The target was a UPF0033 domain-containing protein from Actinomycetes, possibly a single domain of it: MSGADESEVVDARGERCPLPVIRLARRVAERPHLRFVTVLATDPAAAHDVPAWCRMRGHRFVEARAEDGHTAYVVEVVRPSRPAAGP

The starting design was a 70-residue minibinder: PSAAEAALARLRRRLERFIRRNIRDPGERRRLRRRFDEFVDDFREEGDDDEFIELAEIFLEIMESRYRRQ

Here is the predicted structure of the unmutated complex.
């Protein structure tokens, strides 16, 4: 019943930017199977920072969803499909 | 010093250049330095040096993107 291994939530509420993006980046690096990550943040600078990070890393910023007491930023993780160097 | 310590020193110099060029308010300067120090304290000891340096670069890139003029 827990088939959401490709999606995770990163709770960064209460943290000052850019820490929400730092936690997002670490989670994406630690979990190579993730396809979607939702970051919960209260610092309004995250509205700039999350899309900026997505552009810098080639991920897709899906949406910002206003929720009770915070904003949820949905990111689709895009991974390289072809290595540049061979084995 | 280790390669990670050298890389961190370079990133601290990059942070100071960014502050000098973009932030006039002394209080804002102190708060940004404190945030970077807190990031280092929280993330430096948690594992891989390469990951830490990559996260530190992201810190700076994000901060710099907020002050981009164009």
């Amino acid at each position: 019943m827990s088939g959401a291994d490709e999606s995770e939530v990163v709770d960064a509420r209460g943290e000052r930017c850019p820490l929400p993006v730092i936690r997002l980046a670490r989670r994406v690096a630690e979990r190579p199977h993730l396809r979607f990550v939702t970051v919960l943040a209260t610092d309004p600078a995250a509205a700039h920072d999350v899309p900026a990070w997505c552009r810098m890393r080639g991920h897709r910023f899906v949406e910002a969803r206003a929720e009770d007491g915070h904003t949820a930023y949905v990111v689709e993780v895009v991974r390289p499909s072809r290595p540049a160097a061979g084995p | 010093p280790s390669a990670a310590e050298a890389a961190l020193a370079r990133l601290r110099r990059r942070l100071e250049r960014f502050i000098r060029r973009n932030i006039r308010d002394p209080g804002e300067r102190r708060r940004l330095r404190r945030r970077f120090d807190e990031f280092v304290d929280d993330f430096r000891e948690e594992g891989d040096d390469d990951e830490f340096i990559e996260l530190a670069e992201i810190f700076l890139e994000i901060m710099e993107s907020r002050y981009r003029r164009q």

The site on the target had a nonpolar middle, formed by Pro18, Leu19, Val21, Ile22, Ala25, Trp53 and Met56. Around it lay charged residues, including Arg16, Arg23, Arg26, Arg57 and Asp49. The binder covered the middle with Phe39 and Phe43 from helix 2, and Leu55, Ile58, Phe59, Ile62 and Met63 from helix 3, and formed salt bridges at the rim. Each mutant was built on the best design so far, called the working design, and compared with it. All structures and binding outcomes here came from a prediction model, not from measurement.

The first mutant combined Phe39Ile and Arg66Leu. Phe39 had rested against the target's Leu19 and Ile22, while Arg66 had formed a salt bridge with its Asp49. By the model, the mutant was far less likely to bind. It could not be placed reliably on the target, so there were no new contacts to interpret. Losing either the ring or the charge pair could have been responsible.

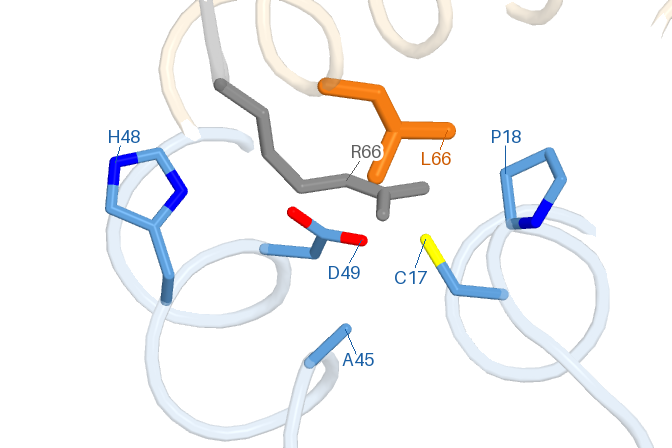
Arg66Leu near target Ala45, His48 and Asp49, with the old side chain in gray, the new one in orange and target residues in blue. These views use one predicted model apiece and draw its polar contacts as dashes; the text goes by what most predictions agree on, which may be fewer bonds.

Leu55Phe, Glu61Arg and Ser65Gln came together on helix 3. Leu55 had touched target Ile22, Ala25 and Arg26; Glu61 had touched target Met56 and paired with Arg57; Ser65 had only grazed target His48 and Ala52. The result was a large predicted loss. Phe55 no longer reached Ile22, Arg61 kept Met56 but lost the salt bridge, and Gln65 remained peripheral. The binder's Glu54 took over the pairing with Arg57, so poor fit of the ring may have mattered as well as the charge reversal.

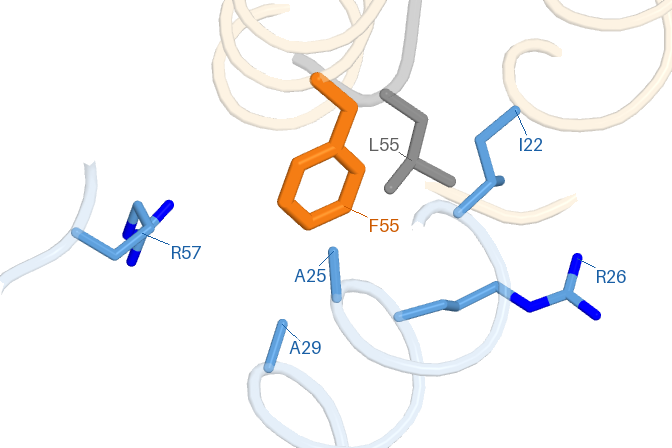
Leu55Phe beside target Ile22, Ala25 and Arg26.

The next mutant carried Glu51Gln, Leu55Lys and Phe59Val. Glu51 and Leu55 had both leaned on target Arg26, and Phe59 on target Pro18. Binding was predicted to be weaker. Val59 reached Pro18 and Ile22, but Gln51 hardly met Arg26, and the binder's Phe43 lost target Arg23 and Arg26. Lys55 put a positive charge beside Arg26, a plausible source of repulsion.

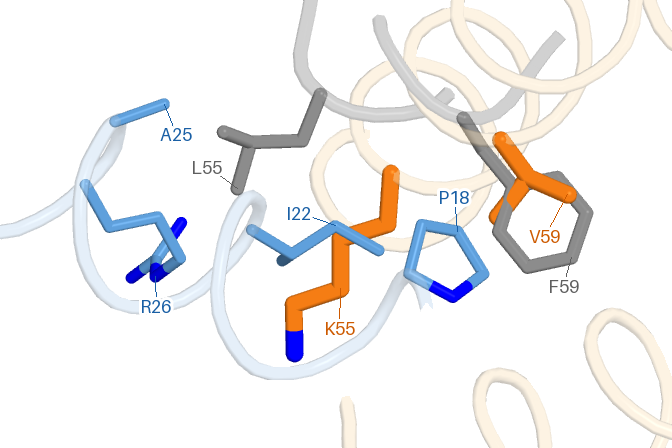
Leu55Lys and Phe59Val with target Pro18, Ile22 and Arg26.

Leu55Val and Phe59Leu shrank two side chains that had covered the target from Pro18 to Arg26. The model made this mutant much less likely to bind. Leu59 still touched Pro18, but Val55 kept only target Ile22, giving up Ala25 and Arg26. Both replacements were nonpolar, which suggested that reach and shape counted here as well as hydrophobicity.

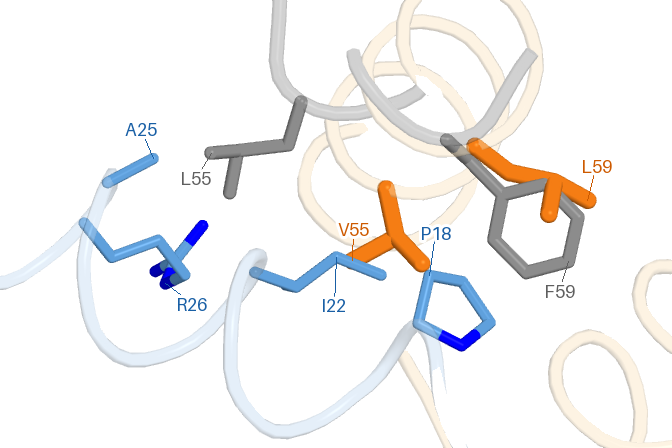
Leu55Val and Phe59Leu facing target Pro18, Ile22, Ala25 and Arg26.

Phe59Met, made alone, replaced the ring lying on target Pro18 with a flexible chain. Much weaker binding was predicted. Met59 still touched Pro18, and the binder's Glu51 even gained a salt bridge with target Arg26, so the contacts did not explain the result. Aromatic rings often stack well on proline, and methionine may have been a poor stand-in for that flat face.

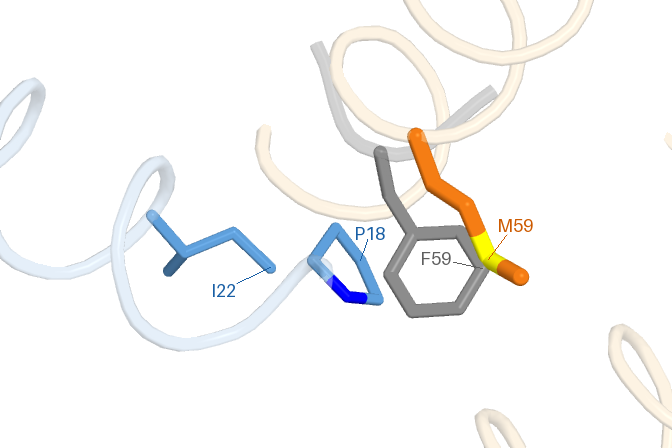
Phe59Met next to target Pro18 and Ile22.

Glu61Gln was then paired with Ile62Gln. Glu61 had bridged to target Arg57, and Ile62 had nestled among target Pro18, Val21, Asp49, Trp53 and Met56. This brought a predicted loss. Gln61 gave up the salt bridge, while Gln62 lost Met56 and made a hydrogen bond to the backbone of Asp49. One such bond may not have repaid the cost of moving an amide from water into largely nonpolar surroundings.

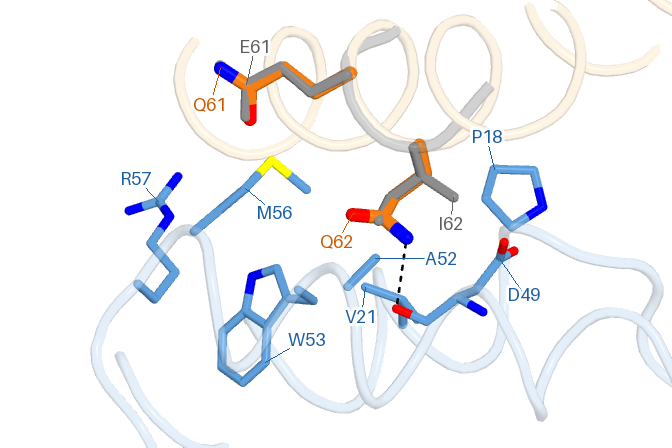
Glu61Gln and Ile62Gln with target Asp49, Trp53, Met56 and Arg57.

Arg35Ile changed a helix 2 residue that had hydrogen-bonded to the backbone of target Cys17 and lain against target Arg16, close to its positive charge. The mutant was predicted to bind more tightly and became the working design. Ile35 touched both Arg16 and Leu19 on the target, and the binder's Phe59 gained contact with target Ile22. Relief of repulsion and added nonpolar contact probably outweighed the lost hydrogen bond.

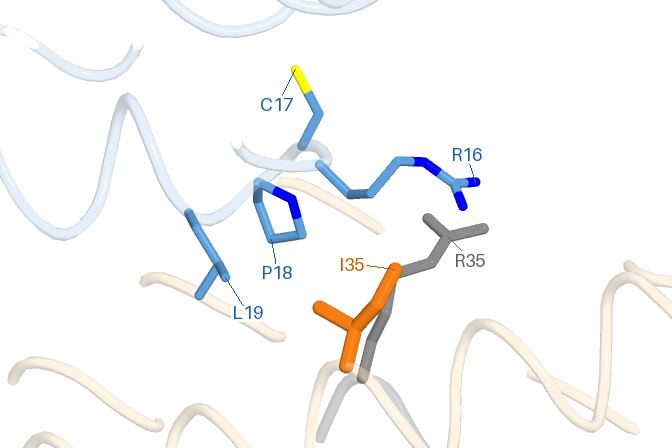
Arg35Ile beside target Arg16, Cys17 and Leu19.

With Ile35 in place, Glu46Asp and Arg66Val altered the salt-bridge partners of target Arg26 and Asp49, respectively. The predicted loss was large. Asp46, in the binder's loop, had no lasting contact with the target, and Val66 only brushed target Cys17 and Asp49. Aspartate kept the charge but, being one carbon shorter, apparently lacked the reach. Since both bridges vanished together, their costs could not be separated.

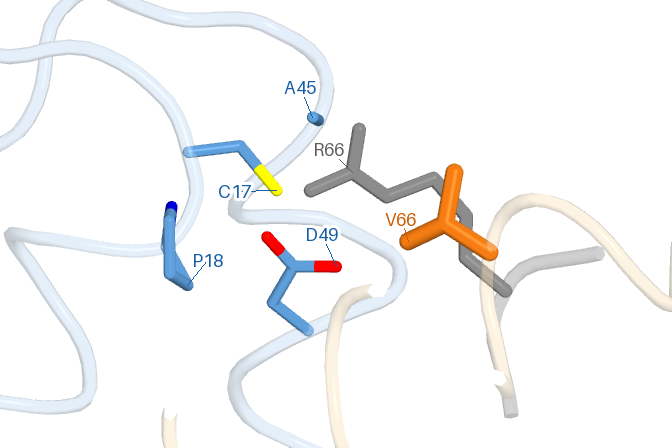
Arg66Val near target Cys17 and Asp49.

Phe43Arg exchanged the helix 2 ring that had lain across target Ile22, Arg23 and Arg26. Binding became far less likely, by the model. Arg43 found no stable partner, and the binder shifted: new polar contacts formed elsewhere, but Ile35, Leu55 and Ile62 lost target Arg16, Ile22 and Pro18, respectively. A positive side chain was presumably unwelcome beside two target arginines.

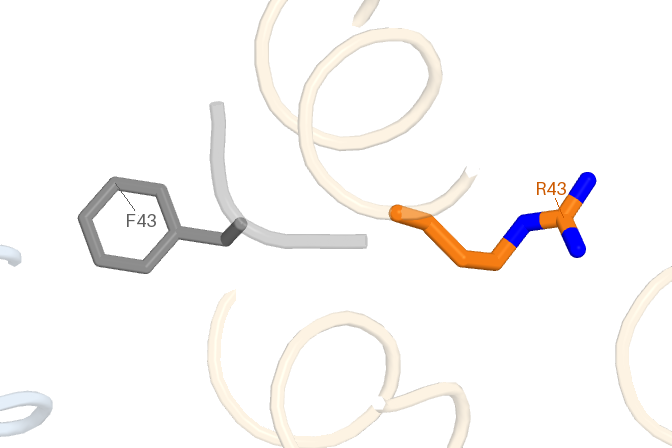
Phe43Arg, with the old binder laid onto the new pose and no target residue near enough to draw.

Another mutant joined Phe43Trp, Met63Val and Arg66Val. Phe43 had covered target Ile22 and the neighboring arginines, Met63 had touched target Pro18, and Arg66 had paired with target Asp49. It was predicted to bind much more weakly. Val63 retained Pro18 and Val66 met target Cys17, but the salt bridge was gone and Trp43 made no consistent contact. The binder's Leu55 and Ile58 also came off Ile22. Tryptophan may have been too bulky, although it was not tested alone.

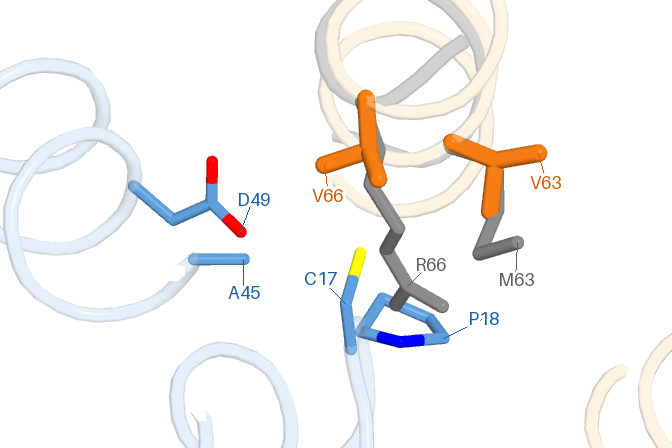
Met63Val and Arg66Val near target Cys17, Pro18 and Asp49, with the old binder laid onto the new pose.

Glu46Ile and Leu55Met changed two neighbors of target Arg26, the first its salt-bridge partner and the second also in contact with target Ile22 and Ala25. A large predicted loss followed. Ile46 lay against Arg26 with no way to pair with its charge, and Met55 missed Ala25. Either the missing polar partner or the altered fit could have accounted for it.

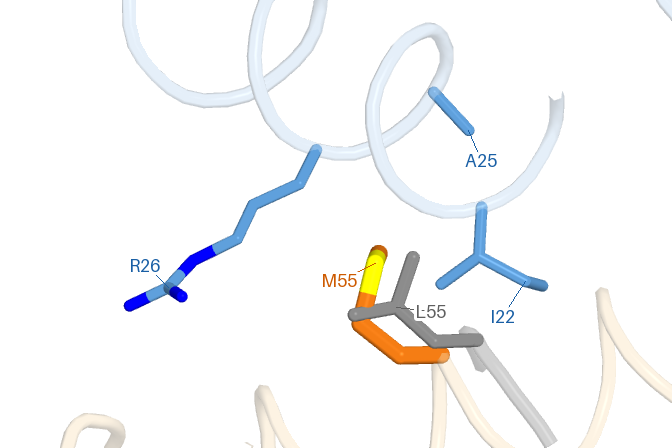
Leu55Met against target Ile22, Ala25 and Arg26.

Leu55Tyr with Phe59Ile in effect moved an aromatic ring one turn along helix 3. The old residues had shared target Ile22, with Leu55 extending to Ala25 and Arg26, and Phe59 to Pro18. The model judged binding much less likely. Tyr55 lost Ala25, and both Ile59 and the binder's Ile62 lost Pro18, suggesting that the ring and the branched chain were not interchangeable.

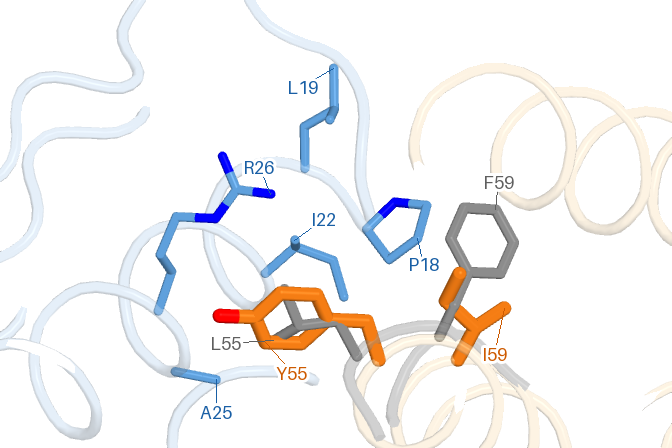
Leu55Tyr and Phe59Ile with target Pro18, Ile22, Ala25 and Arg26.

Leu55Phe and Phe59Leu directly swapped the same two residues over target Ile22. Predicted binding was far weaker. Phe55 touched only target Ala29, Leu59 kept Ile22 but left Pro18, and the binder's Phe43 lost target Ile22 and Arg23. Composition was unchanged, so the likely trouble was where the bulk sat.

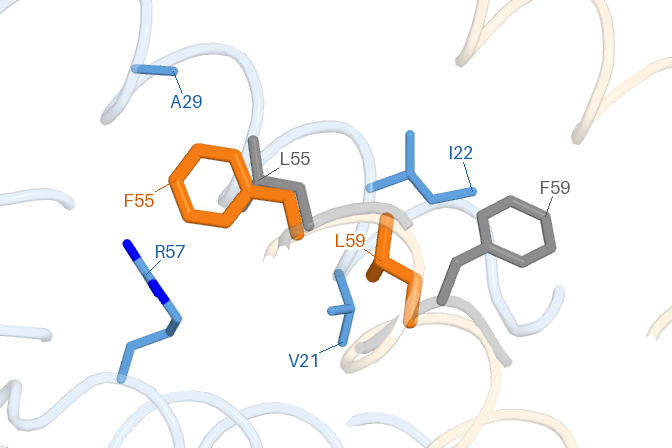
Leu55Phe and Phe59Leu near target Ile22 and Ala29, with the old binder laid onto the new pose.

Ala6Arg was combined with Glu46Gln. Ala6, on helix 1, had made no regular contact with the target, whereas Glu46 had paired with target Arg26. Predicted binding was essentially unchanged, and neither substitution was carried forward. Arg6 stayed out of the interface, and Gln46 hydrogen-bonded to Arg26. A neutral polar side chain of glutamate's length thus seemed able to replace the charge.

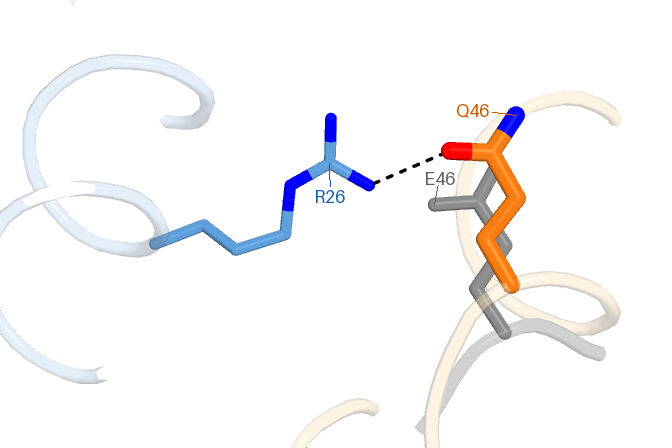
Glu46Gln beside target Arg26.

Ile62Val and Met63Ile altered adjacent residues on target Pro18; in the working design, Ile62 had also reached target Val21, Asp49, Ala52, Trp53 and Met56. The pair gave a predicted gain and joined Ile35 in the working design. Ile63 kept Pro18, while Val62 touched only Pro18 and Asp49. This reduced contact did not explain the improvement. The compact branched chains may have seated the helix better, but neither could be credited alone.

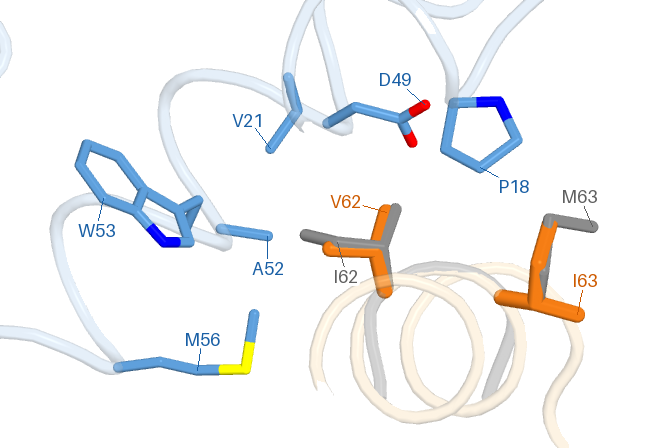
Ile62Val and Met63Ile among target Pro18, Asp49, Trp53 and Met56.

Phe39Val and Glu61Lys came next. Phe39 had covered target Leu19 and Ile22, and Glu61 by this stage touched only target Met56. The mutant was far less likely to bind, according to the model. Lys61 kept Met56, but Val39 merely skimmed Leu19 and lost Ile22. Valine was probably too small to replace the ring, though a lysine in the vicinity of target Arg57 might also have contributed.

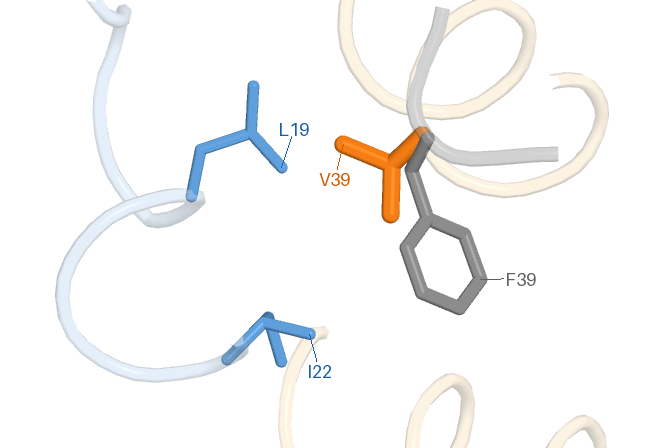
Phe39Val opposite target Leu19 and Ile22.

Phe43Ala cut the side chain spanning target Ile22, Arg23 and Arg26 down to a methyl group. The model predicted weaker binding. Ala43 did not hold contact with the target, and the other contacts were unchanged. This clean comparison suggested that the ring itself contributed to the interface.

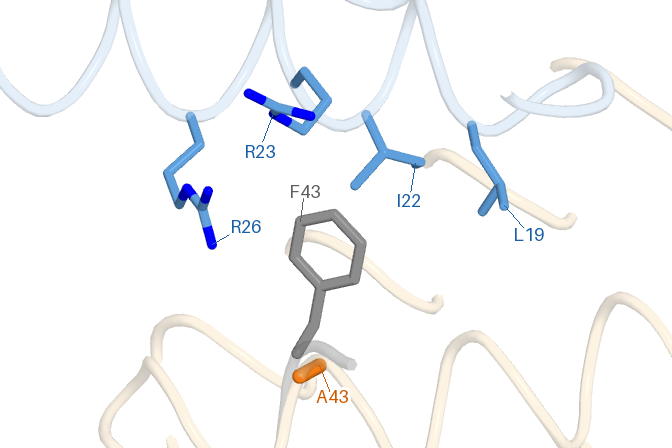
Phe43Ala with target Ile22, Arg23 and Arg26.

Asp41Arg, Phe43Tyr and Glu57Arg were made together. Of these binder residues, only Phe43 had consistently touched the target, at Ile22, Arg23 and Arg26. By the model the mutant was more likely to bind, and all three substitutions were kept. Tyr43 lay against Ile22 and Arg26, while neither new arginine engaged the target. The contacts gave no clear reason for the gain: tyrosine preserved the ring, and the arginines might have acted through the binder's own helices.

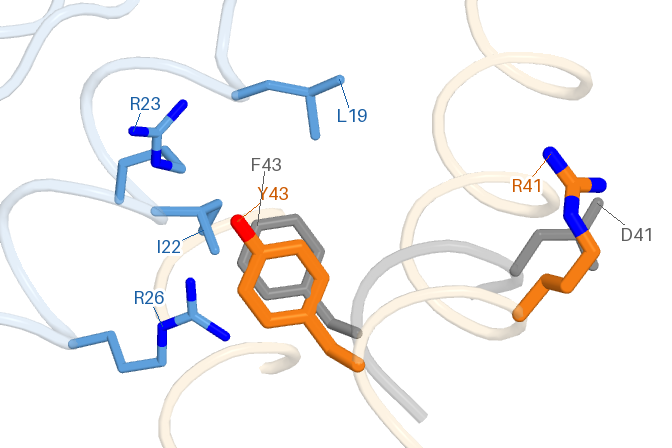
Phe43Tyr and Asp41Arg, shown with target Ile22, Arg23 and Arg26.

That mutant was the best design overall, carrying Arg35Ile, Asp41Arg, Phe43Tyr, Glu57Arg, Ile62Val and Met63Ile. It was predicted to be far more likely to bind than the starting design, and its interface was modelled with confidence.

Its sequence was: PSAAEAALARLRRRLERFIRRNIRDPGERRRLRRIFDEFVRDYREEGDDDEFIELARIFLEVIESRYRRQ

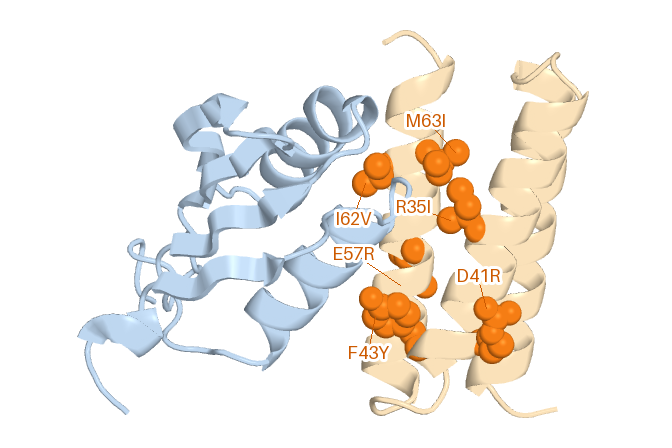
The final complex, with the target in pale blue, the binder in pale orange and side chains that differ from the start as orange spheres.

Taken together, the predictions favored a closely fitted nonpolar cover over the target's Pro18, Leu19 and Ile22. On the binder, that meant isoleucine rather than arginine at 35, phenylalanine or tyrosine at 43, and phenylalanine at 59, the three positions probed by single substitutions. Phe39 and Leu55 also appeared important, although they were only replaced alongside other residues. Valine at 62 with isoleucine at 63 suited target Pro18, and Ile58, never varied, lay against target Ile22 and Trp53.

At the rim, the predictions favored long, complementary polar side chains: glutamate or glutamine at binder position 46 for target Arg26, and arginine at 66 for target Asp49. The final design also paired its Glu54 with target Arg57 and hydrogen-bonded its Ser65 to target His48. The changes to avoid, by the model, were positive charge at 35 or 43 and loss of the ring at 43 or 59. Less directly, the combined mutants argued against shrinking 39, making 62 polar, removing the rim's polar partners, or putting a ring or a positive charge at 55.